Q: What chemical problem does this site pose for an antibody?

A: The target, a VapC9 PIN-like domain-containing protein from a Candidatus Woesearchaeota archaeon, offers a largely helical surface where greasy side chains lie among lysines and an arginine. A binder has to cover the former while accommodating the charges. All structures and binding effects here come from computation, not laboratory measurement.

Q: The target sequence is: MKKIIIDTNFLMIPYKYRVDIFSEFNRICDFNYKLIVFERTIHELRRIIEKQAGREKKAAQFALKLIGLKGVSMLKSGNTDVDSLILENLNDDTIIATQDAALKRELLKKGTSVIILRQKKYLEMIERKLYK

The starting antibody Fv is: VH: QVQLVQSGAEVKKPGESLKISCKGSGYDFEFYDTGWVRQKPGKGLEWVGIIYIVLNFTRYSPSFQGLVTFSADKSSSTAYLQWSSLQASDTAIYYCARVRLDPFDYGMDVWGQGTTVTVSS VL: QSVLTQPPSASGTPGQRVTISCSGGSSNIGSNYVNWYQQLPATAPKLLIYNNNERPSGVSDRFSGSKSGTSASLAISGLQSVDEADYFCAANDSSTNTALFGGGTKLTVL

A model of the two together, with the target as the first chain:
């Protein structure tokens, strides 16, 4: 069973870009998977709702609704930032959905598959094996 | 001020239809789910169901599936609970409530005052 | 288990600590957060505890919640006559994608 960990900004894609990332996960994954967010990601979404206005706030509100409706599981976490939590929880069954270019490069160096949004329209899985 | 104001008490006969309302104010109505709860005279609370307003999606307790219908009007910030054919056993107080913005907790943090529905011959 | 079981009544004297239990199953309390509601006579319910043990703003810290396995507990410390009410636990049930209320506990302050 593969685990797809979704970061905060990725969860905001459905509202911001009108892309159904959950249908896209189903399209690009021909294997069994579970969708996971860290507890910290829920707190980050709530902080956005409290501190931001307009589109950013609405995107976070929408993200919280989708997490509940789409059966995303929560993994308990400490006070560590999300990028550190991701790196602490990697294994061979882990896939990371992220828009962060720096985190993507680090994950690919470690041999971790990454899911990204292309052209603000569709999801793509990038699989890299370690070279050398 | 966050509040939910429900329509007034109703006295009906078996077989009649009914639609009661729940108006929310002071919050982003469409982005919070609205729950419905029944309380029969002298009894406890029963979950009737929930409407996910922004997603235009409803879930009903198995006990109420096919017996009631939820709807909402985003422009008036109003949720509705409707029967097509009331029965005497529908006599109860019906509450609406705002569900917290939490994907894993259906906690209802703001409640309407309740609508008393009496169904008798 | 598709029902949450509470004792129908509880009692205590002012100043005492009282606990109210809520028993369920693996698909509800065992897998989901527990909420507690207080209902004073002739009023709408009020959220007392959410996320197993969190209190909304304005709820006294005399109220605390806990959860272990498929059971949850509401504790009221420093019992006061104003605490006389009905108390309901609630949790989602993952097997039916619905929510459940316990049968309620009538607390009497002697």
């Amino acid at each position: 069973m593969k685990k797809i960990i979704i970061d905060t900004n990725f969860l905001m894609i459905p509202y911001k870009y009108r892309v159904d990332i959950f249908s896209e996960f189903n399209r690009i994954c021909d294997f069994n998977y579970k969708l996971i967010v860290f507890e910290r990601t829920i707190h980050e979404l709530r902080r956005i709702i409290e501190k931001q206005a307009g589109r950013e706030k609405k995107a976070a509100q929408f993200a919280l609704k989708l997490i509940g409706l789409k059966g995303v599981s929560m993994l308990k976490s400490g006070n560590t930032d999300v990028d550190s939590l991701i790196l602490e929880n990697l294994n061979d069954d882990t896939i990371i959905a992220t828009q962060d270019a720096a985190l993507k490069r680090e994950l690919l160096k470690k041999g971790t598959s990454v899911i990204i949004l292309r052209q603000k329209k569709y999801l793509e899985m990038i699989e890299r094996k370690l070279y050398k | 001020q966050v509040q939910l104001v429900q329509s007034g008490a109703e006295v009906k006969k078996p077989g009649e239809s009914l639609k009661i309302s729940c108006k929310g104010s002071g919050y982003d109505f469409e982005f919070y789910d609205t729950g419905w709860v029944r309380q029969k005279p002298g009894k406890g609370l029963e979950w009737v169901g929930i409407i996910y307003i922004v997603l235009n999606f409803t879930r009903y307790s198995p006990s109420f599936q096919g017996l009631v219908t939820f709807s909402a009007d985003k422009s008036s910030s109003t949720a509705y609970l409707q029967w097509s054919s009331l029965q005497a056993s529908d006599t109860a107080i019906y509450y609406c409530a705002r569900v917290r913005l939490d994907p894993f907790d259906y906690g209802m943090d703001v409640w309407g005052q309740g609508t008393t529905v009496t169904v008798s011959s | 288990q598709s029902v949450l079981t509470q004792p129908p009544s509880a009692s205590g004297t002012p100043g005492q600590r009282v606990t109210i239990s809520c028993s369920g199953g693996s698909s509800n309390i065992g897998s989901n957060y527990v909420n507690w509601y207080q209902q004073l006579p002739a009023t709408a319910p009020k959220l007392l505890i959410y996320n197993n043990n969190e209190r909304p703003s304005g709820v006294s810290d005399r109220f605390s919640g806990s959860k272990s396995g498929t059971s949850a507990s509401l504790a009221i410390s420093g019992l006061q006559s104003v605490d006389e009410a009905d108390y309901f636990c609630a949790a989602n049930d993952s097997s039916t994608n619905t929510a459940l209320f316990g049968g309620g506990t009538k607390l009497t302050v002697l």

How do we refer to residues?

A: HC and LC mark the antibody's heavy and light chains, each numbered sequentially. Contact partners belong to the target. Each mutant is built on and compared with the reference, the best design so far.

Q: Does HC aspartate 102 to lysine hurt or help binding?

A: It is predicted to hurt badly. HC Asp102, in CDR-H3, rests against Arg46 and forms a salt bridge with it. The mutant has no reliable pose, but lysine presumably turns that attraction into repulsion.

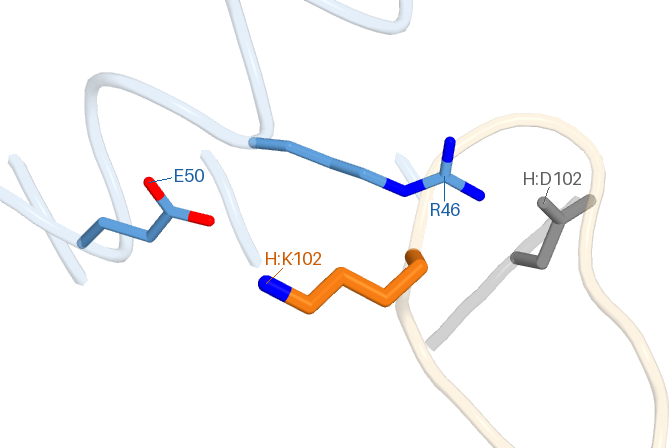
HC aspartate 102 to lysine, overlaid on the earlier pose near target Arg46 and Glu50, with the old side chain gray, the new one orange and target residues blue. Each close-up shows one of several predicted models, with close polar atoms joined by dashes; the text goes by what most predictions agree on, which may be fewer bonds.

Q: Should I worry about HC valine 54 to isoleucine with HC proline 103 to glutamine?

A: Yes, binding is predicted to worsen. HC Val54 in CDR-H2 touches Phe62, while HC Pro103 in CDR-H3 lies against Ile42, Leu64 and Ile67. Polar glutamine may suit that greasy patch poorly, but the pose is uncertain and either mutation could be responsible.

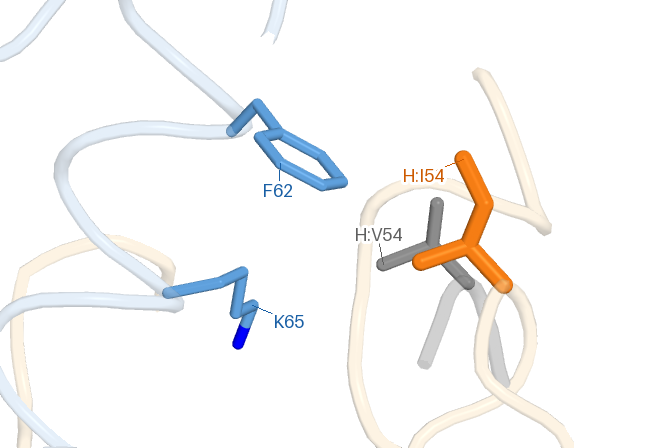
HC valine 54 to isoleucine, overlaid on the earlier pose near target Phe62 and Lys65.

Q: Suppose HC leucine 55 becomes glutamate. What happens?

A: Binding likely improves greatly, and this mutant becomes the reference. The CDR-H2 leucine touches Phe62 and Leu69. Glutamate keeps the Leu69 contact and adds a salt bridge to Lys65, so its carbon stem and charged tip both seem useful. Elsewhere, HC Leu101 gains contact with Leu64, while HC Asp28 loses its salt bridge to Lys57 and HC Asp33 its packing against Lys65.

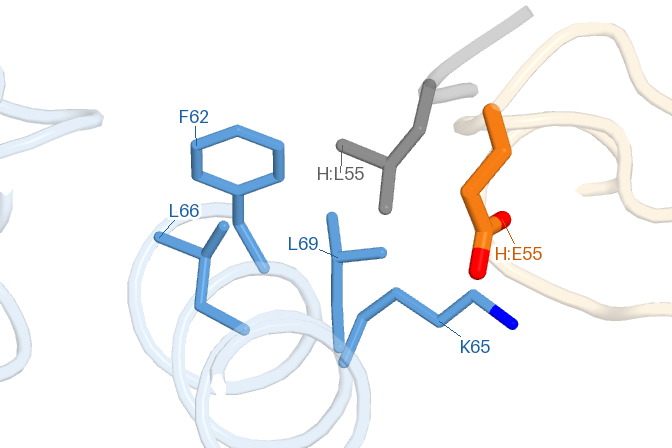
HC leucine 55 to glutamate, with target Phe62, Lys65, Leu66 and Leu69.

Q: Does HC proline 103 to phenylalanine help or hurt?

A: It hurts severely in the prediction. Proline sits against Ile67 in this reference, and the mutant finds no dependable pose. Phenylalanine is also hydrophobic, so the trouble may be its bulk or the loss of proline's constraint on the loop.

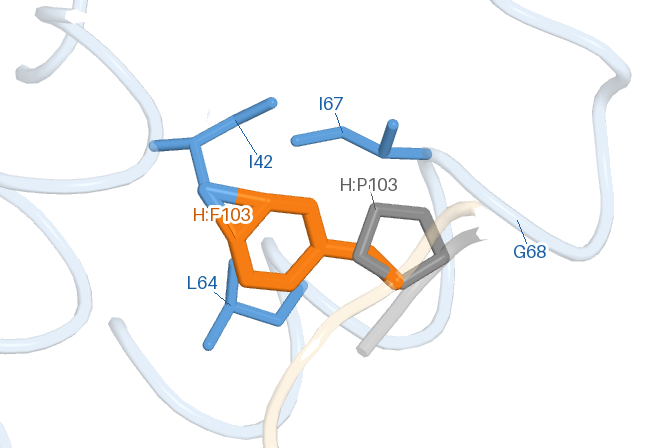
HC proline 103 to phenylalanine, with target Ile42, Leu64, Ile67 and Gly68.

Q: Might HC leucine 101 to phenylalanine wreck binding?

A: Yes, a steep decline is expected. This CDR-H3 leucine nestles against Gln61, Leu64 and Lys65, and its backbone hydrogen-bonds to Arg46. The mutant's placement is uncertain, but a broad, rigid ring may not fit the same space.

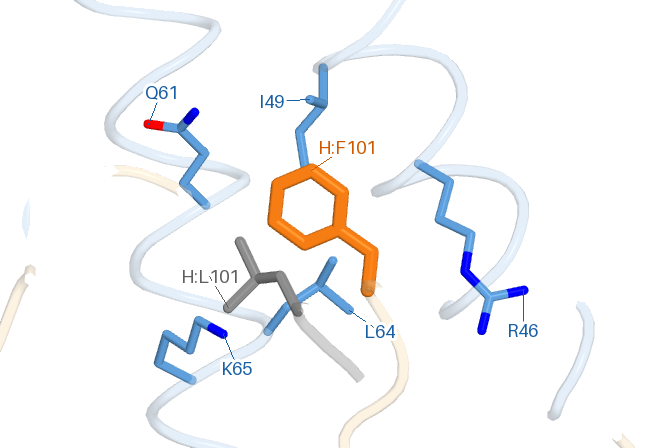
HC leucine 101 to phenylalanine, with target Arg46, Ile49, Gln61, Leu64 and Lys65.

Q: What would HC phenylalanine 104 to tyrosine do?

A: It would likely improve binding, and it joins the reference. The CDR-H3 phenylalanine contacts Ile42, Ile67 and Met74. Tyrosine retains Met74 and hydrogen-bonds to the backbone of Val72, while HC Pro103 picks up Leu64. The added hydroxyl probably anchors the ring at the patch's polar edge.

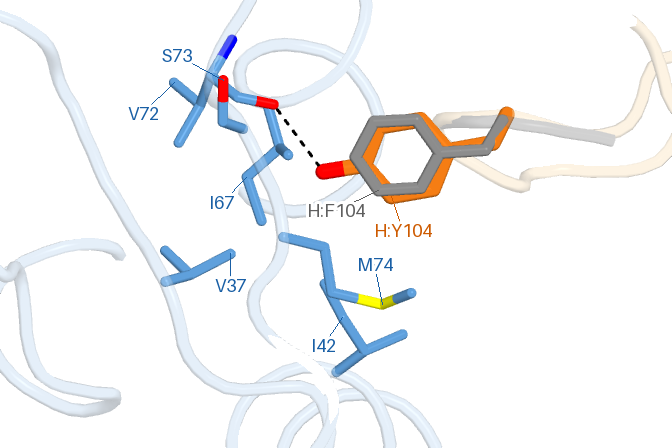
HC phenylalanine 104 to tyrosine, with target Val37, Ile42, Ile67, Val72, Ser73 and Met74.

Q: Is HC tyrosine 32 to methionine a help or a hindrance?

A: A major hindrance, as modelled. The CDR-H1 tyrosine hydrogen-bonds to Gln61, whereas methionine makes no lasting contact. HC Asp28 also loses touch with Lys58, and HC Val54 with Lys65, suggesting that the ring helps position the surrounding loops.

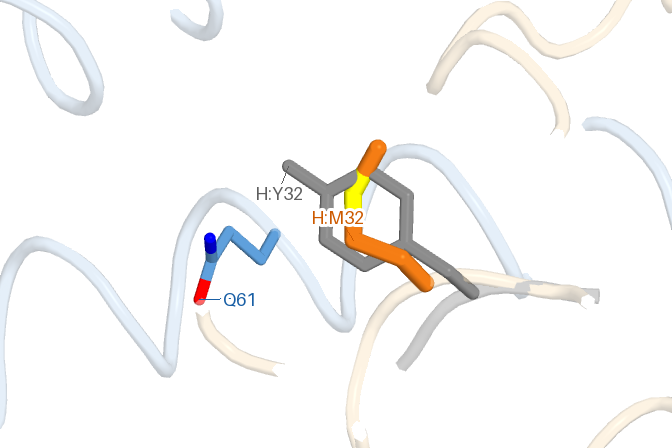
HC tyrosine 32 to methionine, with target Gln61.

Q: Is HC arginine 100 to lysine cause for concern?

A: No, predicted binding stays about the same, and the reference stands. The CDR-H3 arginine sits near the like-charged Arg46, while lysine has no persistent target contact. Any relief may be offset by HC Leu101 losing its backbone hydrogen bond to Arg46 and HC Asp102 its packing there.

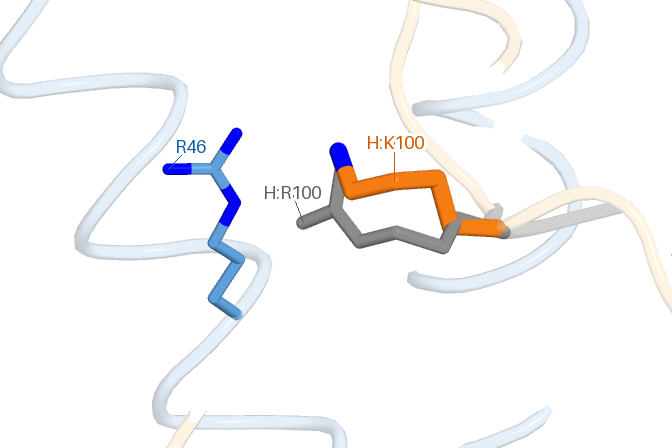
HC arginine 100 to lysine, with target Arg46.

Q: Suppose we combine HC leucine 101 to isoleucine and HC proline 103 to isoleucine.

A: Binding would probably weaken sharply. The original residues together cover Gln61, Leu64, Lys65 and Ile67, and the mutant has no trustworthy pose. Isoleucine stays greasy but branches near the backbone, which could distort the loop at either position.

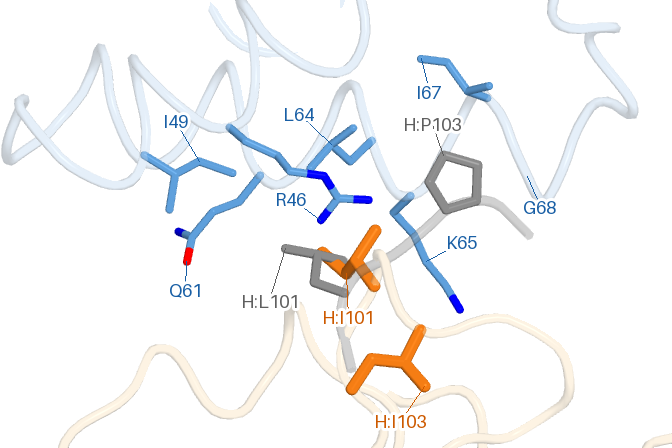
HC leucine 101 and proline 103 to isoleucine, overlaid on the earlier pose near target Arg46, Gln61, Leu64, Lys65 and Ile67.

Q: Say whether HC tyrosine 104 to leucine hurts or helps.

A: It is computed to hurt greatly. Tyrosine reaches Met74 and the Val72 backbone, whereas the leucine mutant cannot be placed with confidence. Lacking both ring and hydroxyl, leucine probably supplies neither the reach nor the hydrogen bond.

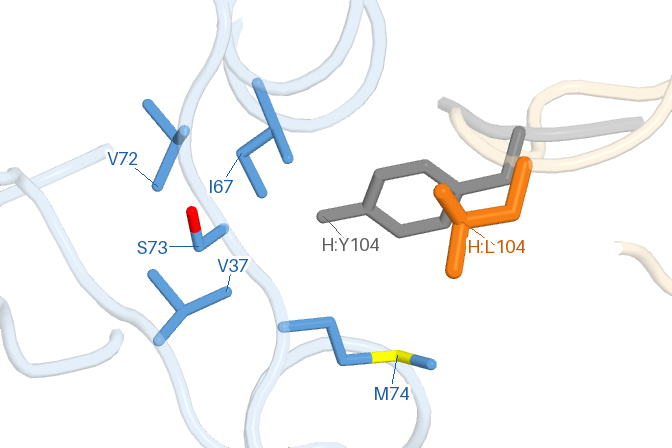
HC tyrosine 104 to leucine, with target Val37, Ile67, Val72, Ser73 and Met74.

Q: Could HC tyrosine 52 to aspartate with LC asparagine 97 to aspartate spoil things?

A: No, the pair should enhance binding, and both enter the reference. In CDR-H2, HC Tyr52 only grazes Lys65, but aspartate forms a salt bridge with it. HC Glu55 switches from Lys65 to Lys70, and HC Val54 and HC Phe57 gain contact with Leu69. LC position 97, in CDR-L3, has no stable contact before or after. Better charge pairing is a plausible explanation, though neither mutation is tested alone.

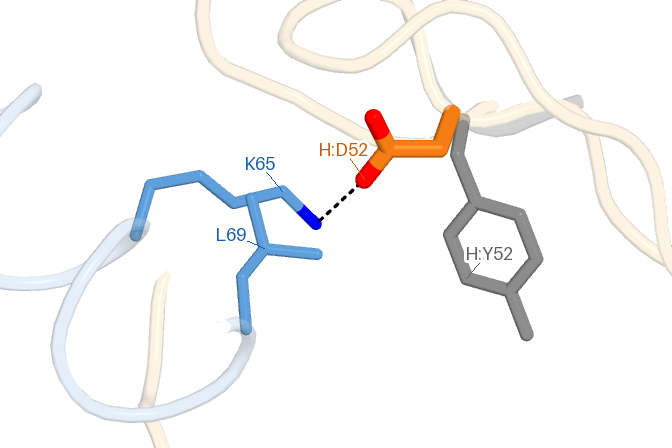
HC tyrosine 52 to aspartate, with target Lys65 and Leu69.

Q: What if HC phenylalanine 57 becomes aspartate?

A: Probably little change in binding, so the reference stays. The CDR-H2 ring rests on Leu69, while aspartate makes no regular contact, and the salt bridge from HC Glu55 to Lys70 disappears. The contacts don't explain why these losses cost so little.

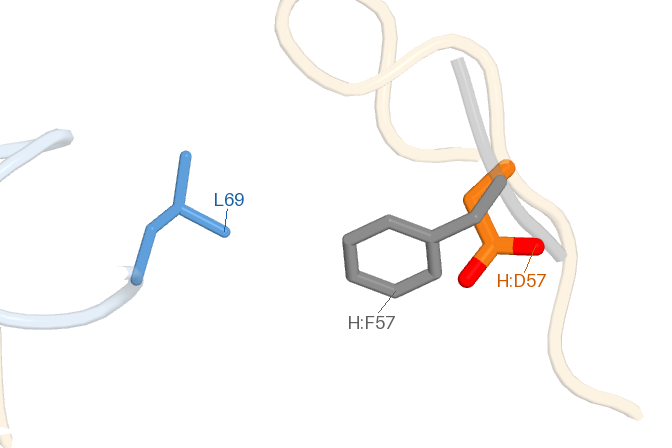
HC phenylalanine 57 to aspartate, with target Leu69.

Q: Does HC glutamate 55 to leucine with HC tyrosine 104 to lysine hurt or help?

A: The pair is predicted to hurt considerably. Leucine touches Phe62, Lys65 and Leu69 but gives up the Lys70 salt bridge. Lysine loses tyrosine's packing against Ile42 and Met74 and its hydrogen bonds to the Val72 and Met74 backbone. HC Val54 also leaves Leu69, and HC Pro103 leaves Leu64. Either mutation may contribute, since each removes an earlier gain.

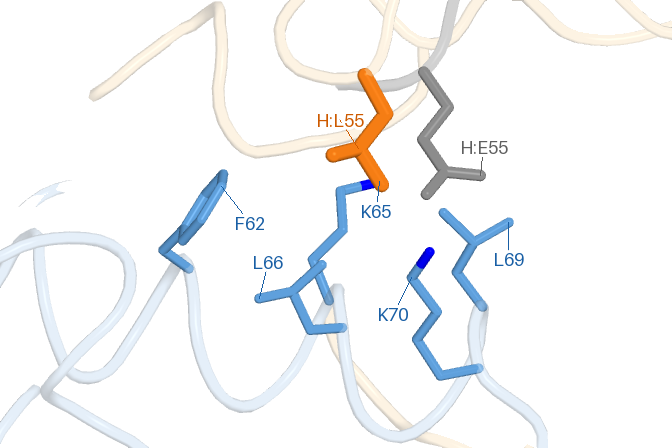
HC glutamate 55 to leucine, with target Phe62, Lys65, Leu66, Leu69 and Lys70.

Q: Should HC aspartate 33 to tryptophan with HC proline 103 to leucine worry me?

A: Yes, modelled binding falls steeply. HC Asp33 in CDR-H1 pairs with Lys65, and HC Pro103 touches Leu64 and Ile67. No convincing pose emerges. The lost charge, the added bulk or a looser loop could each be responsible.

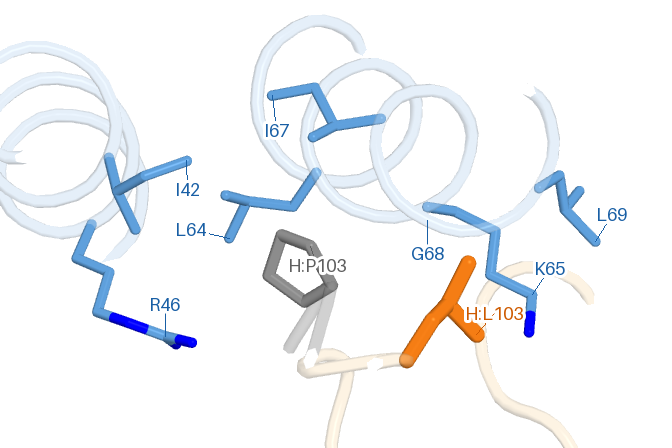
HC proline 103 to leucine, overlaid on the earlier pose near target Ile42, Leu64, Lys65 and Ile67.

Q: Suppose HC aspartate 33 becomes arginine.

A: Binding would probably weaken greatly. The salt bridge to Lys65 gives way to a positive charge beside that lysine. HC Val54 loses Leu69 and HC Glu55 loses Lys70, suggesting that the repulsion unsettles CDR-H2 as well.

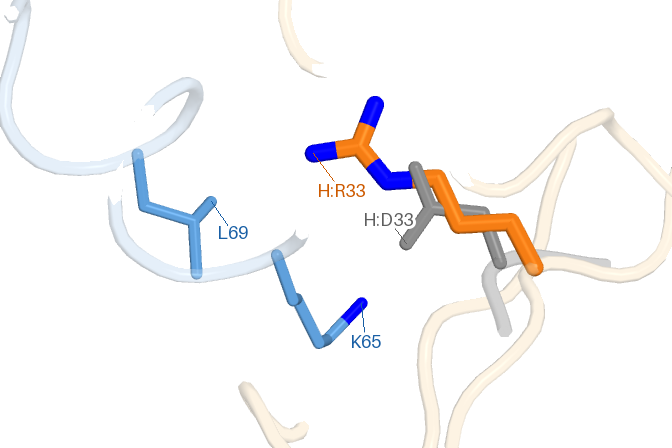
HC aspartate 33 to arginine, with target Lys65 and Leu69.

Q: Does HC tyrosine 32 to threonine help or hurt?

A: It is expected to hurt badly. Tyrosine merely brushes Gln61 in this reference, and threonine has no consistent contact. So small a difference doesn't explain the drop. As with methionine, the missing ring may matter for loop shape.

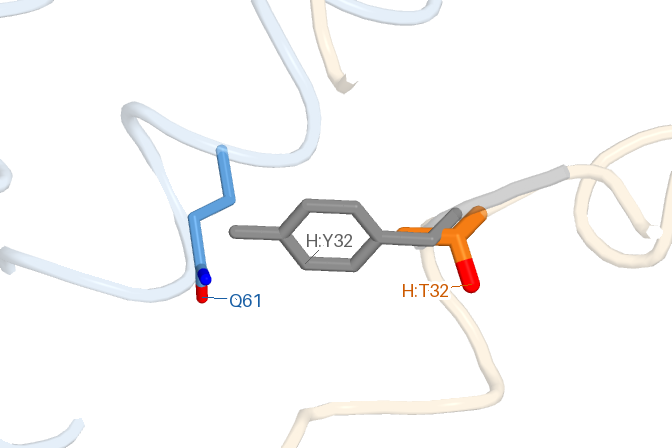
HC tyrosine 32 to threonine, with target Gln61.

Q: Is HC aspartate 102 to asparagine risky?

A: Yes, binding is predicted to be much poorer. The Arg46 salt bridge vanishes, and asparagine only skims Phe62, suggesting a shifted pose. Asparagine is close to aspartate in size, so this and the lysine mutant point to a need for negative charge.

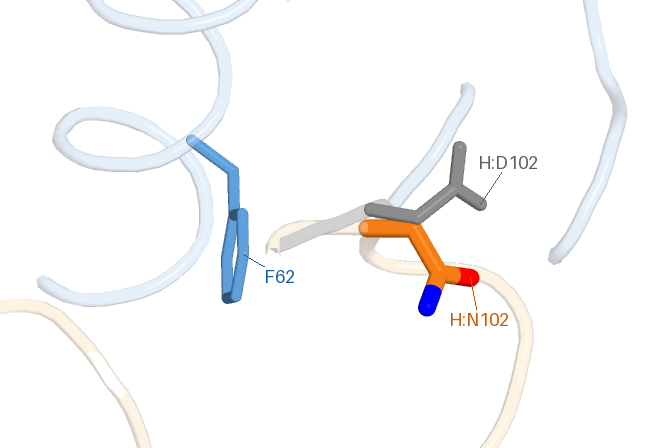
HC aspartate 102 to asparagine, with the old binder overlaid on the new pose near target Phe62.

Q: Which design is best overall?

A: The one carrying HC Asp52, HC Glu55, HC Tyr104 and LC Asp97. It is predicted to bind far better than the start, with a confidently modelled interface.

Its sequence is: VH: QVQLVQSGAEVKKPGESLKISCKGSGYDFEFYDTGWVRQKPGKGLEWVGIIDIVENFTRYSPSFQGLVTFSADKSSSTAYLQWSSLQASDTAIYYCARVRLDPYDYGMDVWGQGTTVTVSS VL: QSVLTQPPSASGTPGQRVTISCSGGSSNIGSNYVNWYQQLPATAPKLLIYNNNERPSGVSDRFSGSKSGTSASLAISGLQSVDEADYFCAANDSSTDTALFGGGTKLTVL

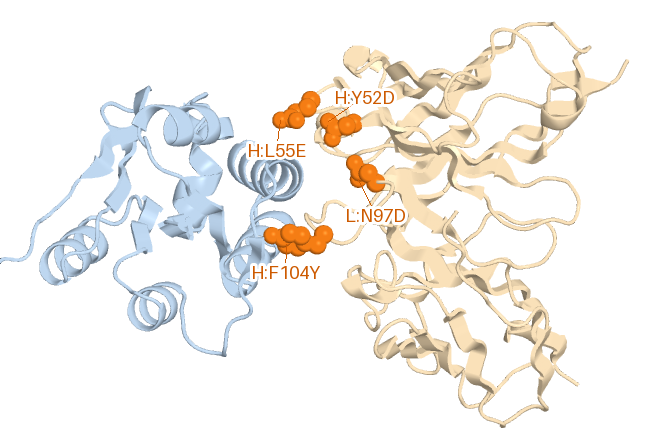
The final complex, with the target pale blue, the binder pale orange and side chains that differ from the start as orange spheres.

Q: What does this target want from a binder?

A: The predictions favor carboxylates facing its positive residues: HC Asp102 at Arg46, HC Asp33 and HC Asp52 at Lys65, and HC Glu55 at Lys70. They favor closely fitting HC Leu101 and HC Pro103 around Leu64 and Ile67, and HC Tyr104, whose ring meets Ile42 and Met74 while its hydroxyl can reach the target's backbone. HC Phe31 covers Tyr15 and Phe62, though it is never varied, and HC Tyr32 seems worth keeping despite its light contact.

HC positions 57 and 100 tolerate the replacements tried. The predictions argue against positive charge at HC 33 or 102, a neutral amide at HC 102, larger rings at HC 101 or 103, and removing the ring at HC 32 or 104.